# Nanobody designs against a ribonuclease P protein

The target is the ribonuclease P protein component from Candidatus Borkfalkia.

Target sequence: MYTRLKKNNEFQRLFTRGKKCFSPALIILYMPSDRMRLGVCVSKKHGKSVRRNRIKRLLREAFRRECPLFPRGYSVILIPKQAEEYSLSAFEKSLHSAMTREGLLK

Starting nanobody, numbered sequentially along the chain: QVKLEESGGGLVQAGGSLRLSCAASGRTDDLVLAGWFRQTPGKERELVAAIDWDDGDTHYADSVKGRFTISRDNAKSTVYLQMNSLKPEDTAVYYCAALDGSTGTAYWGPGTQVTVSS

A model of the two together, with the target as the first chain:
């Protein structure tokens, strides 16, 4: 389970001190936290409003599925890389592979 | 590349108001998040307010809730901070920051001084 990222101390820490990693579908900003928190960010380059809202929903679902695999709490911001198509499985695999490489999953 | 430039700082009496502006130039279509931070000498920068560039969702530090309002004008690539009911404790250098969605890089402006006299 995760909560939405609150911007006070956790947002400040991510913005100034967060670690960054890259994967095929995602840029991931993260740092240790007392619980799992998620922010998803998109820009105009990802398409029109309907498309951006769909991307956000896919990112949240991918994170929800991977969330139990984290051994401790992290505050995380997900930013999708530009792509022709966006899918839940691509986001989920990209998140899993990046977090495994960073040593963040069980 | 994104360049941020703050304006609107200055000296104001307690109870007064100021409006800060942060103009972003360069590749602004990639911005995903913007915010205002402040710093007093000898202390770390603290978040004042943040805004999601896409949906306009906002967040505030507890110390400024109800007094400060963050907003953005995506057509002008500009972020604003309306500061009302100013207190001497709000005296600080205010920095604009933005997150680039293509690189995950945070950009910072040079800062603008706000001084609130009692």
């Amino acid at each position: 389970m995760y909560t939405r990222l609150k911007k006070n101390n956790e947002f400040q820490r991510l913005f100034t001190r967060g670690k960054k990693c890259f994967s095929p579908a995602l840029i991931i900003l993260y740092m240790p936290s007392d619980r799992m928190r998620l922010g998803v960010c998109v820009s105009k380059k990802h398409g029109k409003s309907v498309r951006r809202n769909r991307i956000k929903r896919l990112l949240r679902e991918a994170f929800r599925r991977e969330c139990p695999l984290f051994p401790r709490g992290y505050s995380v911001i997900l930013i999708p890389k530009q792509a022709e198509e966006y899918s839940l499985s691509a986001f989920e695999k990209s998140l899993h592979s990046a977090m495994t490489r960073e040593g963040l999953l069980k | 590349q994104v360049k941020l430039e703050e304006s609107g700082g200055g000296l104001v009496q307690a109870g007064g108001s100021l409006r800060l502006s942060c103009a972003a130039s360069g590749r602004t279509d990639d911005l995903v998040l913007a915010g205002w931070f402040r710093q007093t000498p000898g202390k770390e920068r603290e978040l004042v307010a943040a805004i999601d560039w896409d949906d306009g969702d906002t967040h505030y530090a507890d110390s400024v809730k109800g007094r400060f309002t963050i907003s953005r004008d995506n057509a002008k690539s500009t972020v604003y901070l309306q500061m009302n009911s100013l207190k001497p404790e709000d005296t600080a250098v205010y920095y604009c920051a933005a997150l680039d969605g293509s690189t995950g890089t945070a950009y910072w402006g040079p800062g603008t001084q706000v001084t609130v006299s009692s």

All structures and effects on binding here are computed predictions, not measurements.

## 1. A98->S + G101->A

What do these small CDR3 mutations do to the starting design?

The modelled interaction gets stronger, so this design becomes the template, the best so far and the basis for further mutations. S98 only grazes target F15, as alanine did. A101 keeps light contact with target I27 and I79, trading K45 for S43 and H46. Binder D29 gains a backbone hydrogen bond with target K44, but neither mutation can be credited alone.

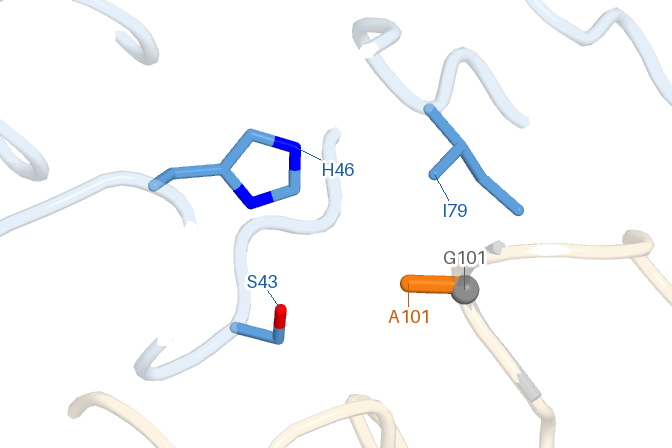
G101->A near target S43, H46 and I79, with the old side chain gray, the new one orange and target residues blue. Only one of the repeated predictions is pictured each time, with dashes for its possible hydrogen bonds; the description keeps to bonds found in a majority of the models.

## 2. D54->S

How does serine compare with this CDR2 aspartate?

It is predicted to impair binding. D54 forms salt bridges with target R52 and K56. Serine hydrogen-bonds with V42 and R52 instead, which apparently cannot replace the negative charge. Binder D29 also loses its hold on target S43 and K44.

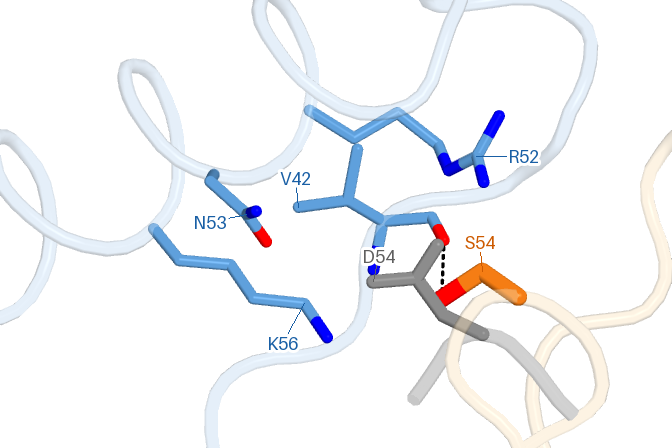
D54->S with target V42, R52, N53 and K56.

## 3. V32->F + L99->I

What follows from an aromatic ring in CDR1 and a leucine isomer in CDR3?

The modelled interaction gets much weaker, with no reliable pose. In the template, V32 rests against target C41, V42 and S43, and L99 against F15, L29 and I79. The ring may be too bulky, or isoleucine's branching may fit badly.

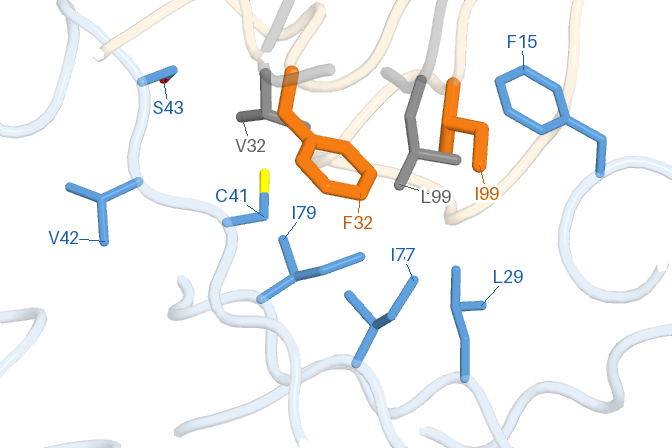
V32->F + L99->I with target F15, L29, C41, V42, S43, I77 and I79.

## 4. A101->L

What does a larger side chain do at this CDR3 position?

Predicted binding suffers badly. Leucine packs against target H46 and I79, which alanine only brushes, but binder D29 loses target K44 and binder V32 loses target V42. The added bulk may nudge CDR1 out of place.

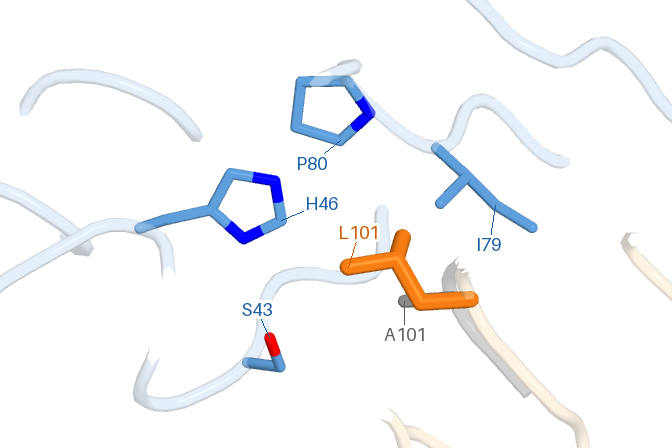
A101->L with target S43, H46, I79 and P80.

## 5. D54->W + G104->W

How does the design fare with tryptophan in both CDR2 and CDR3?

The modelled interaction weakens sharply, and no pose is trustworthy. W54 lacks the charge that pairs with target R52 and K56. G104 lies lightly against target K20, I27, L29 and I79, where a large ring may not fit. Either mutation could be responsible.

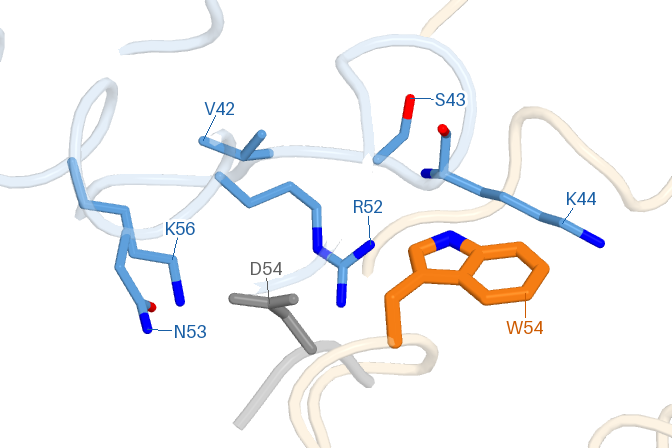
D54->W with target V42, S43, K44, R52, N53 and K56.

## 6. D29->E + L99->A

What if a CDR1 acid grows while a CDR3 leucine shrinks?

The pair is predicted to impair binding severely, leaving the pose uncertain. D29 bonds to target S43 and K44 through backbone atoms, so extra reach offers no obvious gain. Alanine probably gives up L99's hydrophobic contact with target F15, L29 and I79.

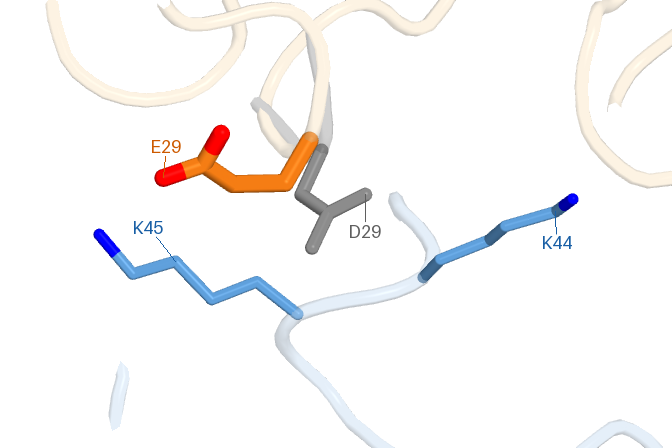
D29->E with target K44 and K45.

## 7. D57->S

What happens when this CDR2 acid becomes serine?

The modelled interaction becomes far weaker, without a dependable pose. In the template, D57 makes salt bridges with target R4 and K6. Since this is the only mutation, charge pairing with that basic stretch probably helps anchor the nanobody.

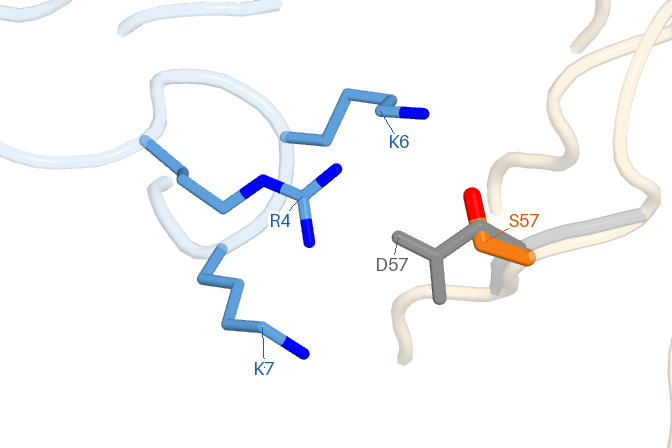
D57->S laid onto the template's pose, with target R4, K6 and K7.

## 8. D54->S + S98->A

How does serine at CDR2 position 54 behave with the original alanine at CDR3 position 98?

Predicted binding is impaired. As in design 2, the salt bridges to target R52 and K56 vanish, and binder D29 releases target S43 and K44. Position 98 skims target F15 either way, so the lost charge is the likelier cause.

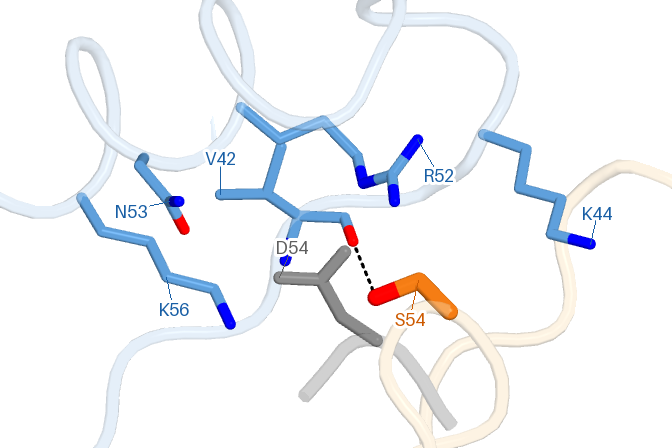
D54->S with target V42, K44, R52, N53 and K56.

## 9. H59->E + L99->T

What comes of a new CDR2 acid and a polar CDR3 residue?

Together they greatly weaken the modelled interaction. H59 touches target K6 and K7 and hydrogen-bonds to K6's backbone, whereas glutamate keeps only K7, without a salt bridge. T99 retains target F15 but loses L29 and I79. Framework contacts with target F11, Q12 and F15 also fall away, suggesting a broadly looser fit.

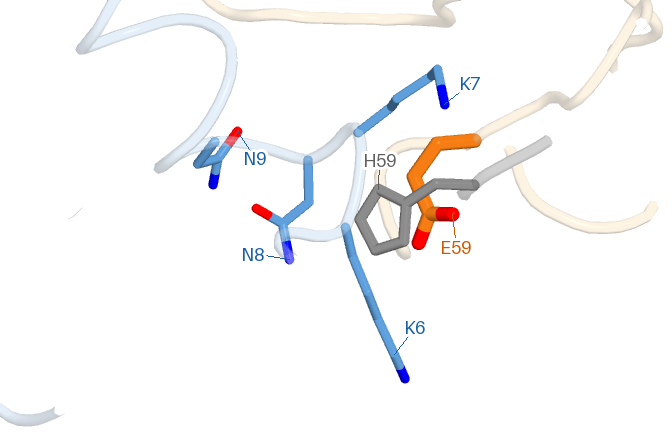
H59->E with target K6, K7, N8 and N9.

## 10. V32->I

What does one more carbon do at this CDR1 position?

It is predicted to improve binding, and this design becomes the template. Isoleucine keeps valine's contacts with target C41, V42 and S43 and also reaches I79. Better filling of this hydrophobic spot seems to outweigh losses elsewhere, including binder R45's hydrogen bond with target Q12.

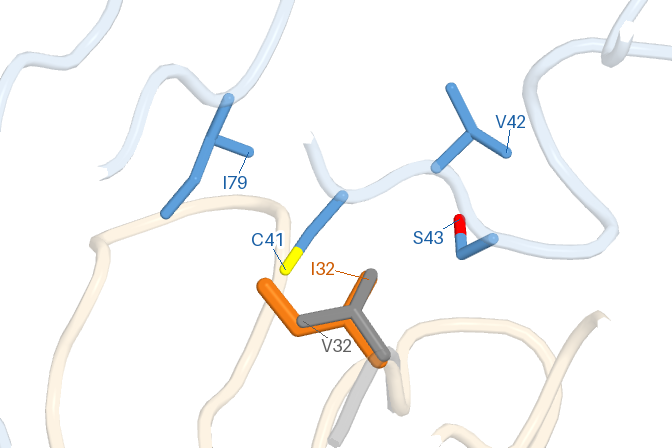
V32->I with target C41, V42, S43 and I79.

## 11. I32->T + S98->A

What is the effect of threonine in CDR1 with alanine restored in CDR3?

The modelled interaction gets weaker. T32 keeps target C41 and hydrogen-bonds to V42's backbone, but no longer packs against V42, S43 or I79. Position 98 still just grazes target F15, so lost packing is the more plausible explanation.

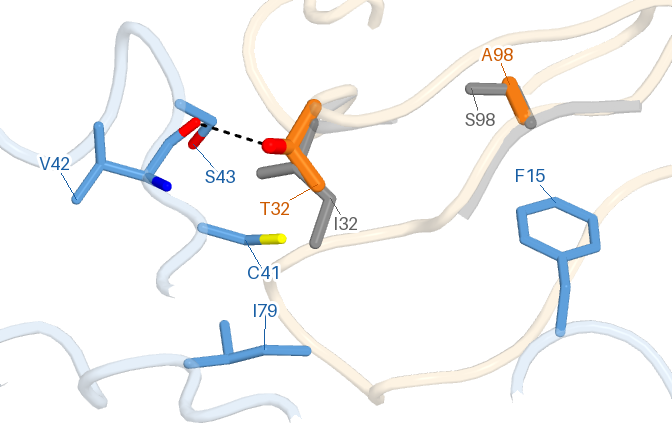
I32->T + S98->A with target F15, C41, V42, S43 and I79.

## 12. S98->I + S102->D

How do a hydrophobe and an acid compare with these CDR3 serines?

They are predicted to impair binding heavily, and no clear pose emerges. S102 hydrogen-bonds to target K45, which might seem to suit aspartate, while S98 hardly meets target F15. The contacts do not explain this result.

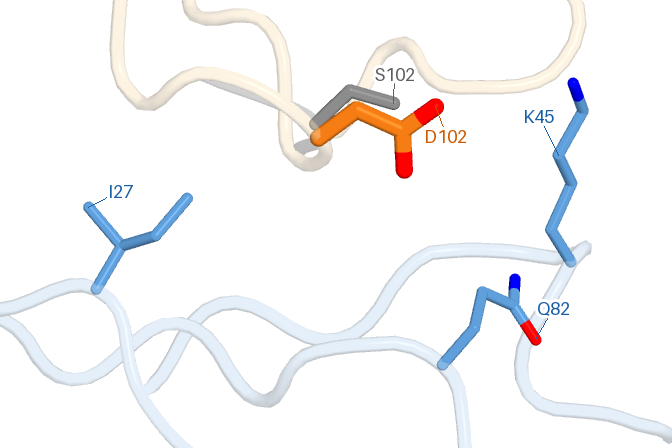
S102->D with target I27, K45 and Q82.

## 13. I32->L + S98->L

What does leucine do at these CDR1 and CDR3 positions?

The modelled interaction is much weaker, and the pose is unresolved. Leucine branches differently and may not reproduce I32's fit against target C41, V42, S43 and I79. Alternatively, as design 12 also suggests, position 98 may lack room for a large side chain.

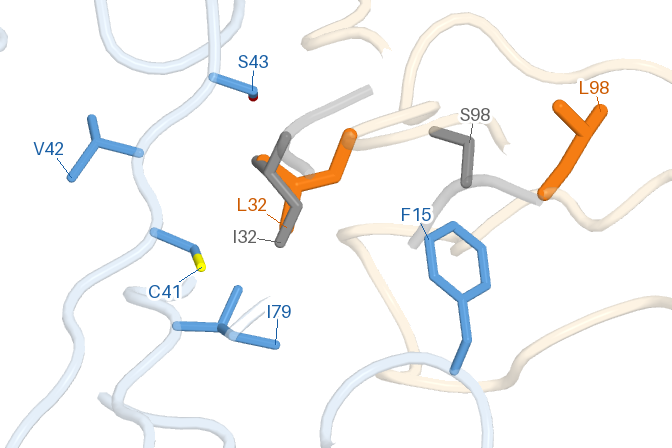
I32->L + S98->L with target F15, C41, V42, S43 and I79.

## 14. L31->Y

What happens with tyrosine at this CDR1 position?

Predicted binding drops steeply, with no convincing pose. L31 makes only glancing contact with target V42 and S43, so direct contacts explain little. It may instead support the loop's shape.

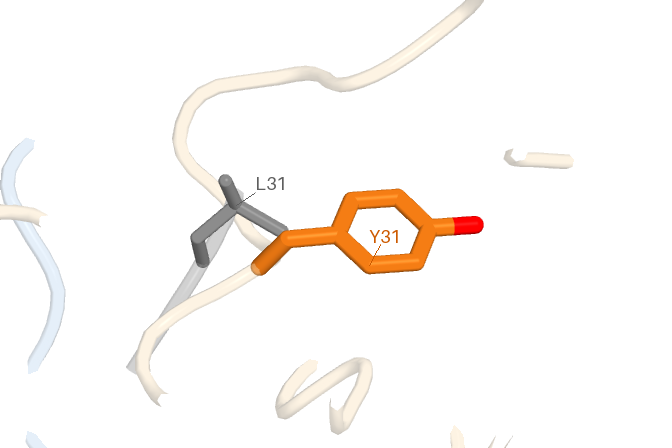
L31->Y, with no target residue close enough to be drawn.

## 15. L99->R + G104->V

What do arginine and valine bring to CDR3?

The modelled interaction gets stronger, making this the template. R99 keeps leucine's packing against target F15 and adds a hydrogen bond to its backbone. V104 packs against target F15, K20 and I27, where glycine offered little contact. The pose shifts: binder D52 and D55 gain salt bridges with target K6, while framework F37 leaves target F15 and T16. The mutations' contributions cannot be separated.

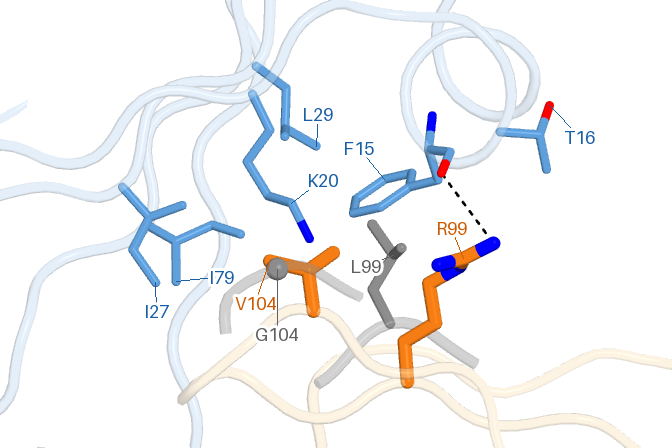
L99->R + G104->V with target F15, T16, K20, I27, L29 and I79.

## 16. I32->V + L33->Y

What if CDR1 regains its valine and takes a tyrosine next door?

This is predicted to impair binding greatly. V32 keeps target C41 but loses F15, V42 and S43. Y33 retains leucine's contacts with target F11 and F15 and adds a hydrogen bond to Q12, yet binder D52, D55 and D57 lose contacts with target K6. Valine serves in earlier templates, so the ring may be displacing the nanobody, though neither mutation is isolated here.

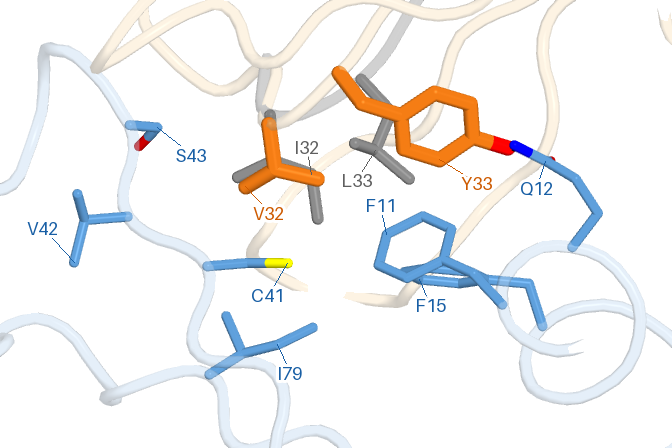
I32->V + L33->Y with target F11, Q12, F15, C41, V42, S43 and I79.

## What the predictions favor

Design 15 is the best overall, carrying V32->I + A98->S + L99->R + G101->A + G104->V. Its predicted binding is far stronger than the starting design's, and its interface is modelled with confidence.

Final sequence: QVKLEESGGGLVQAGGSLRLSCAASGRTDDLILAGWFRQTPGKERELVAAIDWDDGDTHYADSVKGRFTISRDNAKSTVYLQMNSLKPEDTAVYYCASRDASTVTAYWGPGTQVTVSS

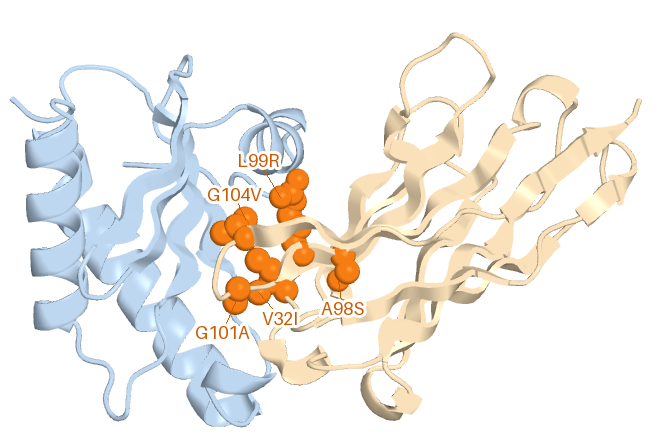
The final complex, with the target pale blue, the binder pale orange and side chains that differ from the start as orange spheres.

The predictions favor acids in CDR2 facing the target's basic residues: binder D54 for R52 and K56, and D52, D55 and D57 around K6. They also favor medium-sized aliphatic side chains, with binder I32 against target F15, C41, V42 and S43, L33 against F11 and F15, and V104 against F15, K20 and I27. Binder R99, tested only alongside V104, both packs and hydrogen-bonds at target F15, while D29 holds target S43, K44 and K45 through backbone hydrogen bonds.

The clearest things to avoid are removing the charge at binder positions 54 or 57, leucine at 101 and tyrosine at 31. Aromatic residues at 32, 33 or 104, large hydrophobes at 98 and smaller residues at 99 also look unfavorable, though each appears only in combination with another mutation.